# Sequence changes in a minibinder against a PIN family toxin

The target is a putative toxin-antitoxin system toxin component of the PIN family, from unclassified Elusimicrobiota.

Target sequence: MVRVVLDTNVFISMLLKSRNCLKIRETFLNNLFEVIISPNLMREFLLTVRKEKFKDIFSRREIENLIELINTDMALIIPEEKISICRDSADNIILECAAAGKADFIVTGDNDLLALKSFRKIRIITPINFLKIL

Starting binder sequence: MKKKKRRRRKFIKEFEAILKLALEELEGEGSEEAKELLRKMLEALKNGDFEALKAYFEQFVREYGDTNYFLIFFRSFFYRRLKELQ

In silico complex, binder last:
Amino acid sequence: MVRVVLDTNVFISMLLKSRNCLKIRETFLNNLFEVIISPNLMREFLLTVRKEKFKDIFSRREIENLIELINTDMALIIPEEKISICRDSADNIILECAAAGKADFIVTGDNDLLALKSFRKIRIITPINFLKIL
Amino acid sequence: MKKKKRRRRKFIKEFEAILKLALEELEGEGSEEAKELLRKMLEALKNGDFEALKAYFEQFVREYGDTNYFLIFFRSFFYRRLKELQ
Repeated sequence: MVRVVLDTNVFISMLLKSRNCLKIRETFLNNLFEVIISPNLMREFLLTVRKEKFKDIFSRREIENLIELINTDMALIIPEEKISICRDSADNIILECAAAGKADFIVTGDNDLLALKSFRKIRIITPINFLKIL
Repeated sequence: MKKKKRRRRKFIKEFEAILKLALEELEGEGSEEAKELLRKMLEALKNGDFEALKAYFEQFVREYGDTNYFLIFFRSFFYRRLKELQ
């Protein structure tokens, strides 16, 4: 099964009812790929859904449902290696999760991560390119 | 016996990581009482005292568990993992 780390914005787009995310969302819900998450990455997801730009999109009940989805359907990995090759600590958290979880892909729109092209044979690709391989 | 011991070690490792992150979440603004409960949970976990861990966790959830979404995740994670341990 394909193992994937999502950046925070890709994860949120996957969970929203939007035409652009329908295929990724369907593929995840049908267990055709596995999302790898770490405690630090999960914290970033939860902080992001509280931001003002998502205030009217996610109710408290919907955020609690998201928390349950994370606990039931995602693989929790505890990274032990510290990685600091990116300037943004959020990007280093993604790399730590992917390395510890032996991910096949990192799916991101972040140009700093995409510029790496790969990290330890983990491919770093856009959501559009990820859709092409599903 | 070996499978149960392995599950227990995995639980301890995962829960310790999340407990430390919960302490970090409260470091700047959490009450000292809330932080002390988290520290008591960490000590109980290190000692393998899961009854004390559960009691401190239930107290924490009762008094502080709705203060932010990371702590709501912490609550959900604990109950799910404790259920799997049994």

All structures and binding effects described here are computed rather than measured.

## Variant 1: Y69A and F77M

If the binder takes on Y69A and F77M, its engagement with the target is predicted to be severely impaired. In the starting design, Y69 lies against target R50, R60, I63 and I67, and F77 against target L76. Losing both rings may remove too much packing, but the variant has no reliable modelled placement to confirm this. The starting design remains the current lead.

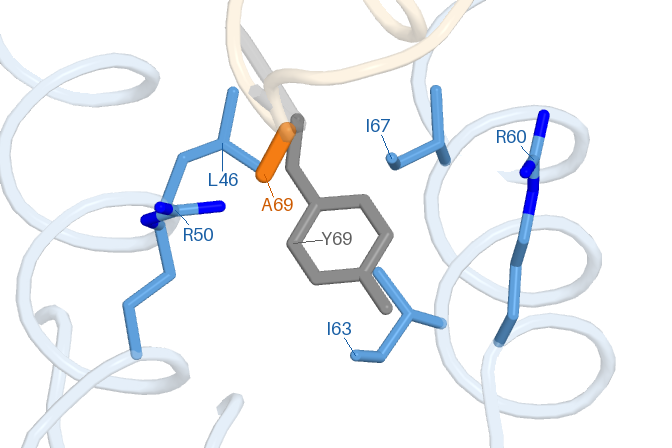
Binder Y69A near target R50, R60, I63 and I67, with the old side chain gray, the new one orange and target residues blue. The close-ups each come from a single predicted structure, whose polar contacts are dashed; some don't hold up in repeat predictions, and the text doesn't count them.

## Variant 2: E14Q and E25Y

The E14Q and E25Y replacements are predicted to leave affinity about the same. Binder Q14 keeps the contact with target I78 and adds packing and a backbone hydrogen bond at target L76. Binder Y25 trades a salt bridge to target R43 for contacts with target L47 and R50. Gains and losses may cancel, and the pair is not kept.

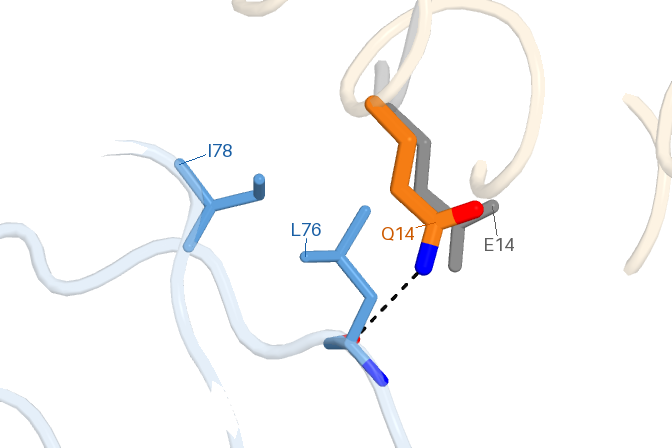
Binder E14Q beside target L76 and I78.

## Variant 3: Y69V and R80L

With Y69V and R80L, the binder is expected to bind much as before. Its V69 touches target L46 and R50, while its L80 keeps contact with target N71 but loses the salt bridge to target E68. Binder R81 takes over the hydrogen bond to the target N71 backbone, which may compensate. The current lead stays.

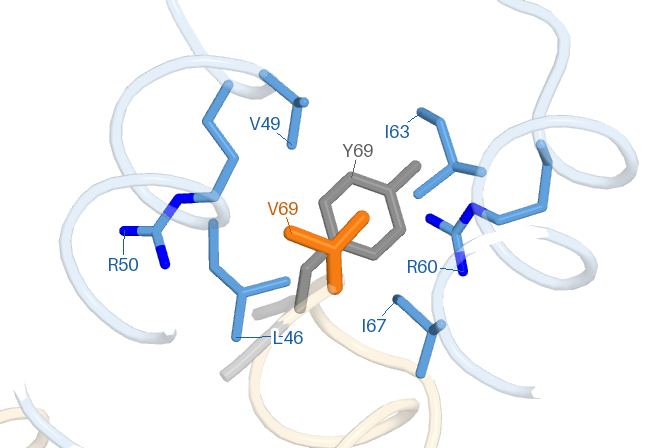
Binder Y69V with target L46, R50, R60, I63 and I67.

## Variant 4: Y69F and S76G

In the presence of Y69F and S76G, predicted binding appears essentially unaffected. Binder F69 still covers target R60, I63 and I67, while G76 gives up serine's hydrogen bonds to target E68 and N71. Neither hydroxyl seems essential, and neither replacement is carried forward.

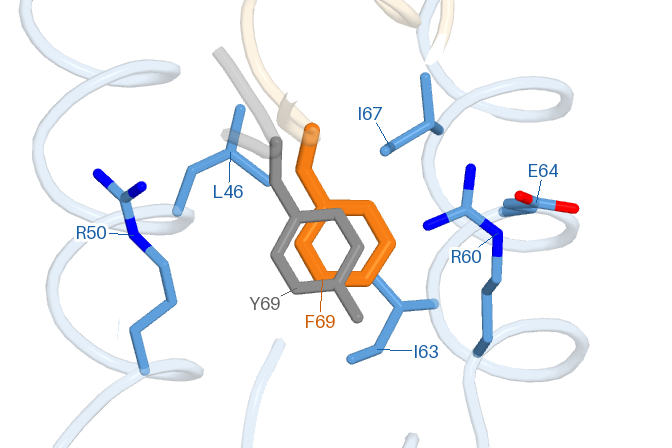
Binder Y69F among target R60, I63 and I67.

## Variant 5: L21T and F73E

If the binder adopts L21T and F73E, it is expected to bind far more weakly. Its L21 normally rests on target P39, and its F73 on target M42, I67 and N71. A carboxylate in that largely nonpolar patch is plausibly costly, but the bound arrangement is uncertain and L21T may contribute.

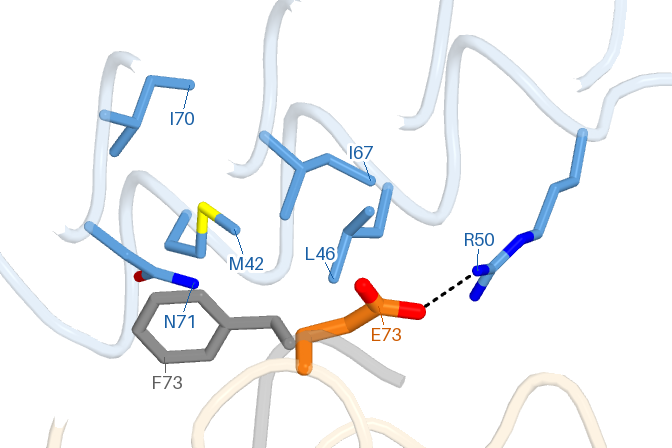
Binder F73E with target M42, I67 and N71.

## Variant 6: L21R and R81F

The L21R and R81F replacements sharply compromise computed affinity. A long, charged side chain replaces the leucine on target P39, while binder R81 only grazes target N71 and L76 to begin with. That makes L21R the likelier cause, although no dependable complex emerges to test the idea.

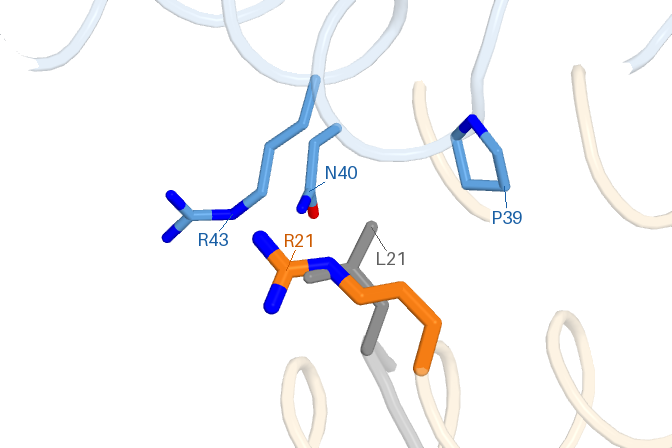
Binder L21R near target P39, N40 and R43.

## Variant 7: E14Y and F77N

E14Y and F77N make little difference to modelled binding. Binder Y14 contacts target P39, L76 and I77 instead of I78, and binder N77 leaves target L76 to hydrogen bond with target N71. The salt bridge from binder E25 to target R43 disappears. Contacts shift without evident benefit, so the current lead stands.

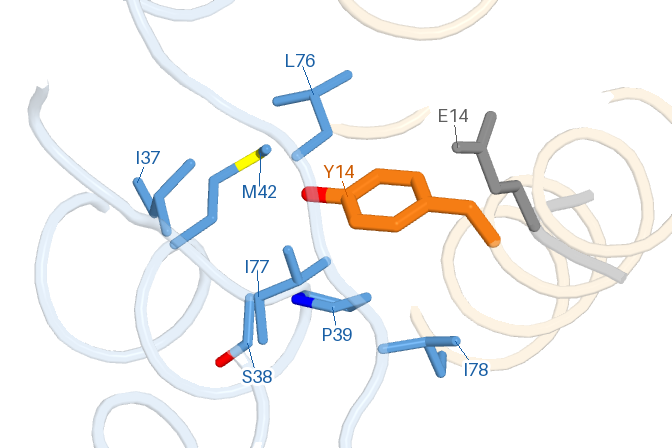
Binder E14Y with target P39, L76, I77 and I78.

## Variant 8: E25K and F73I

With E25K and F73I present, predicted binding appears greatly diminished, and the binder cannot be placed with confidence. E25K reverses the charge that pairs with target R43, and F73I puts a shorter, branched side chain where a ring meets target M42 and I67. Either could be responsible.

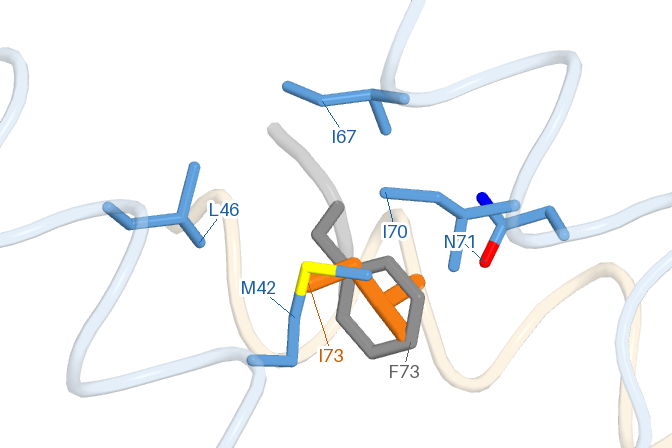
Binder F73I beside target M42, I67 and N71.

## Variant 9: L21D and N68Q

If the binder carries L21D and N68Q, its engagement is predicted to be impaired. Binder N68 sits in a loop without a stable target contact, so suspicion falls on the aspartate, a poor partner for the nonpolar ring of target P39. The modelled complex is too uncertain to settle this.

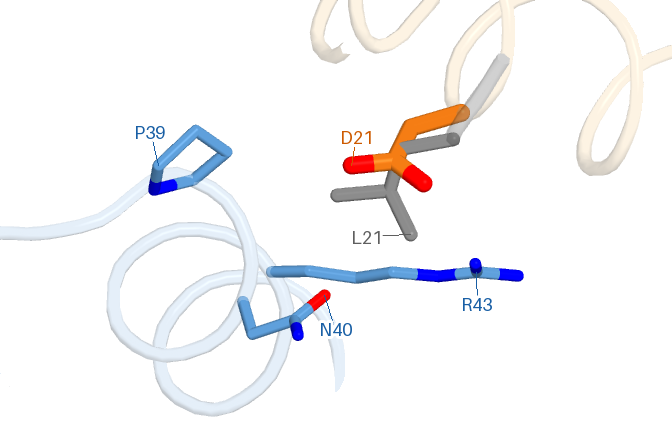
Binder L21D with target P39, N40 and R43.

## Variant 10: R80E and R81Q

The R80E and R81Q replacements lower predicted affinity. In the current lead, R80 forms a salt bridge with target E68 and contacts target N71 and T72, while R81 hardly reaches the target. A glutamate might repel target E68, though there is no trustworthy structure to show it.

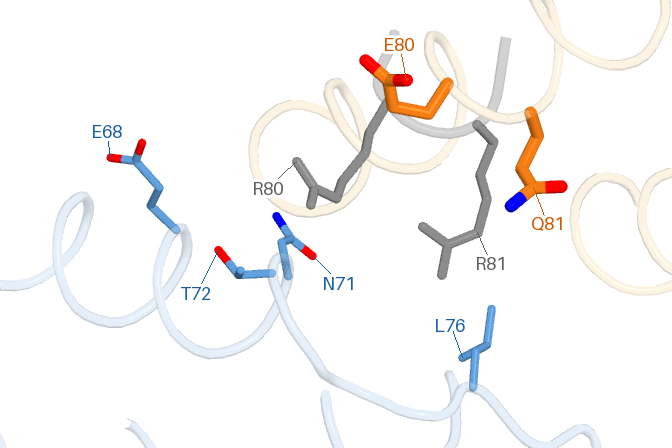
Binder R80E and R81Q near target E68, N71, T72 and L76.

## Variant 11: Y69E and R81N

Y69E and R81N are expected to make the binder bind worse, and its position on the target becomes unclear. Glutamate brings a charge to where tyrosine covers target I63 and I67, which may outweigh any attraction to target R50 and R60. The effect of R81N cannot be separated out.

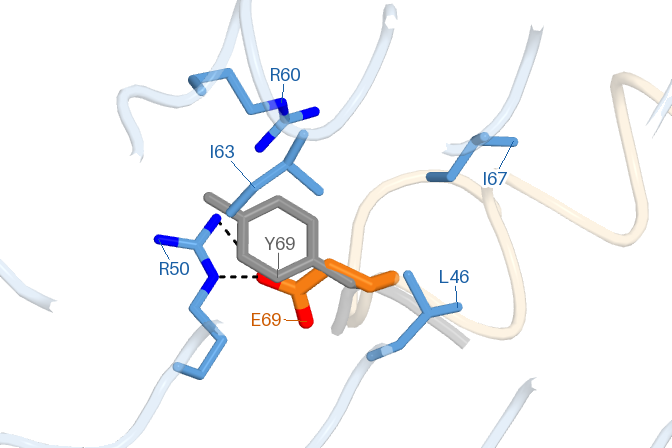
Binder Y69E among target R50, R60, I63 and I67.

## Variant 12: Y69G and F73L

In the presence of Y69G and F73L, computed binding appears little changed. Glycine surrenders nearly all the tyrosine's packing, but binder L73 keeps target M42 and I67 and adds L46, while binder F74 gains target P39 and M42. This nonpolar repacking may offset the loss. The starting design is still the current lead.

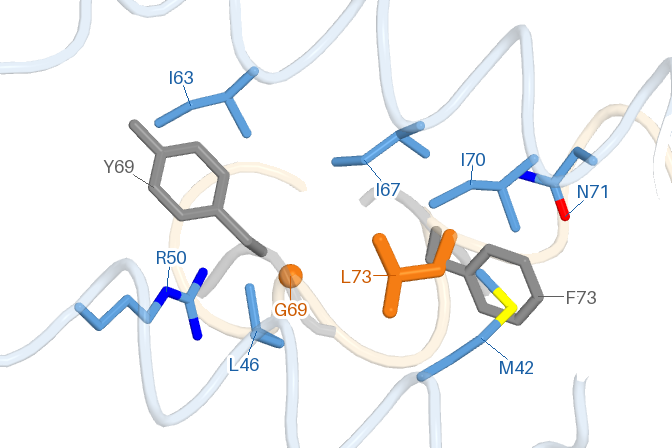
Binder F73L and Y69G with target M42, L46, R50, I67 and N71.

## Variant 13: S76N and F77W

If the binder takes on S76N and F77W, its engagement is expected to be greatly enhanced, and this variant becomes the current lead. The contacts explain little of the gain. Binder N76 loses serine's hydrogen bonds to target E68 and N71, W77 rests on target L76 as phenylalanine does, and binder K13 gains target I78. The larger ring may cover the leucine better, but neither replacement is tested alone.

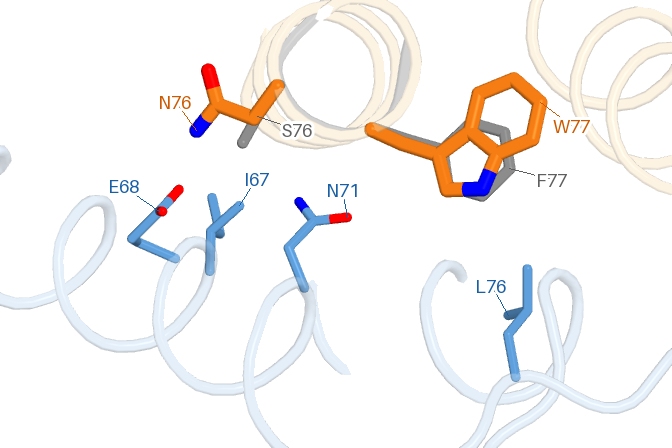
Binder S76N and F77W with target I67, E68, N71 and L76.

## Variant 14: K13M and E24Y

The K13M and E24Y replacements reduce predicted affinity relative to the current lead. Binder M13 still touches target I78, and Y24 lies against target R43, but the respective salt bridges to target E80 and R43 are gone. Packing alone seems a poor substitute for these charge pairs.

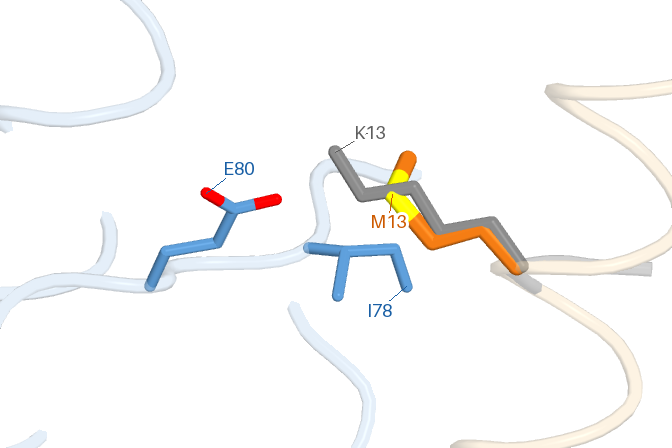
Binder K13M beside target I78 and E80.

## Variant 15: E25L and I72R

E25L and I72R make modelled binding far worse. Binder L25 touches target L47 but forfeits salt bridges to target R43 and R50. Binder R72 turns a packing contact with target E64 into a salt bridge, yet sits close to target R60. Both replacements plausibly worsen the charge match with these arginines.

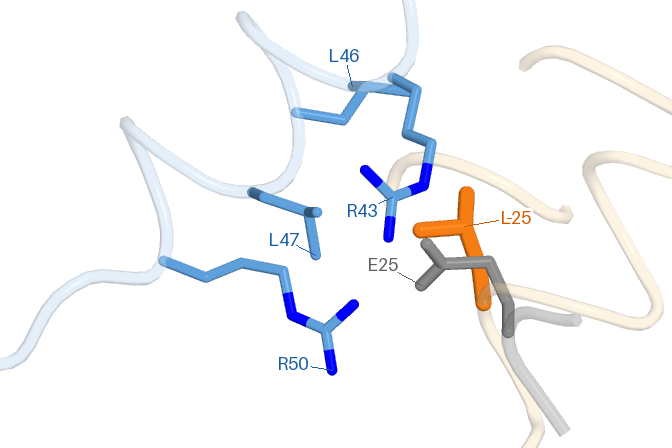
Binder E25L with target R43, L47 and R50.

## Variant 16: F73W and R80L

With F73W and R80L present, predicted binding appears enhanced, and both join the current lead. Binder W73 keeps target M42 and I67, reaches target P39 and L46, and hydrogen bonds to target N71. Binder L80 loses the salt bridge to target E68 and lies against target N71 and T72. Tryptophan, a broad ring with a hydrogen bond donor, seems well suited to this patch, though the gain belongs to the pair.

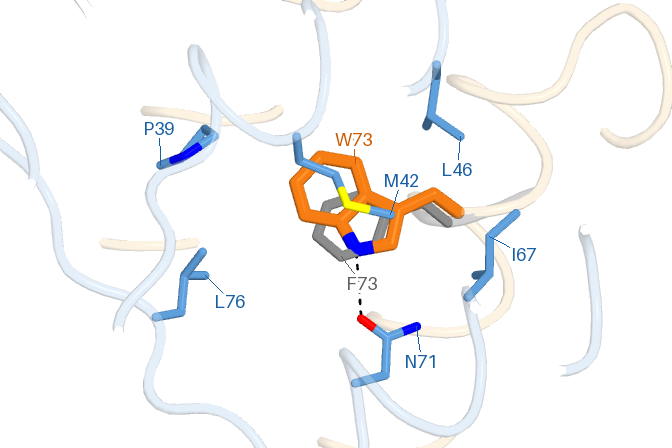
Binder F73W among target P39, M42, L46, I67 and N71.

## Variant 17: E14Q and L21V

If the binder adopts E14Q and L21V, it is predicted to bind better, and both are kept. Binder Q14 retains packing on target L76 and I78 and adds a hydrogen bond to the L76 backbone. Binder V21 stays on target P39 and touches target R43 instead of N40, while binder E24 loses its salt bridge to that arginine. Binder I18 and W73 both gain target L76. Since E14Q brings no net gain in variant 2, the benefit may depend on V21 or the surrounding sequence.

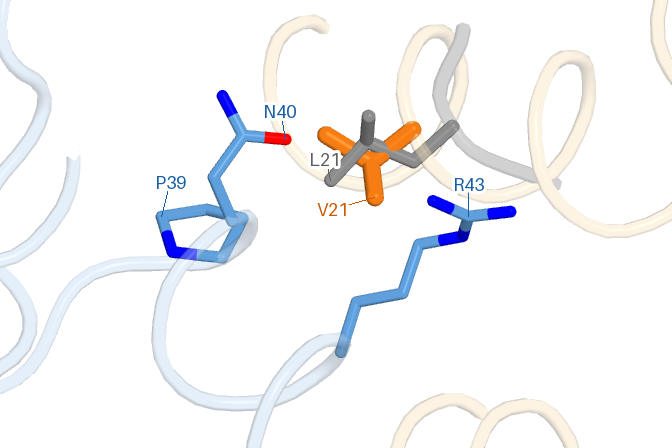
Binder L21V near target P39, N40 and R43.

## The final design and what the target wants

Variant 17 is the best overall, with far better predicted binding than the start. It carries E14Q, L21V, F73W, S76N, F77W and R80L.

Final binder sequence: MKKKKRRRRKFIKQFEAILKVALEELEGEGSEEAKELLRKMLEALKNGDFEALKAYFEQFVREYGDTNYFLIWFRNWFYLRLKELQ

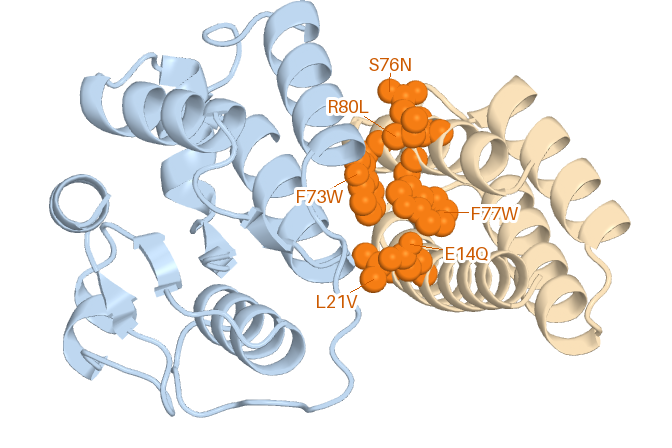
The final complex, with the target pale blue, the binder pale orange and side chains that differ from the start as orange spheres.

The predictions favor a nonpolar center built from two binder helices. On the fourth helix, W73 spans target P39, M42, I67 and L76 and hydrogen bonds to target N71, W77 covers target L76, and L80 meets target N71 and T72. On the first, A17, I18 and V21 supply nonpolar packing around target I78 and P39, and Q14 offers an amide to the target L76 backbone. Binder position 69 tolerates smaller residues in some combinations.

Around that center, they favor complementary charges: binder K13 with target E80, binder E25 with target R43 and R50, and binder D66 with target R60. With the caveat that every replacement comes paired with another, they argue against charge at binder positions 21 and 73, glutamate at 69 or 80, and positive charge at 25 or 72, near the target's arginines.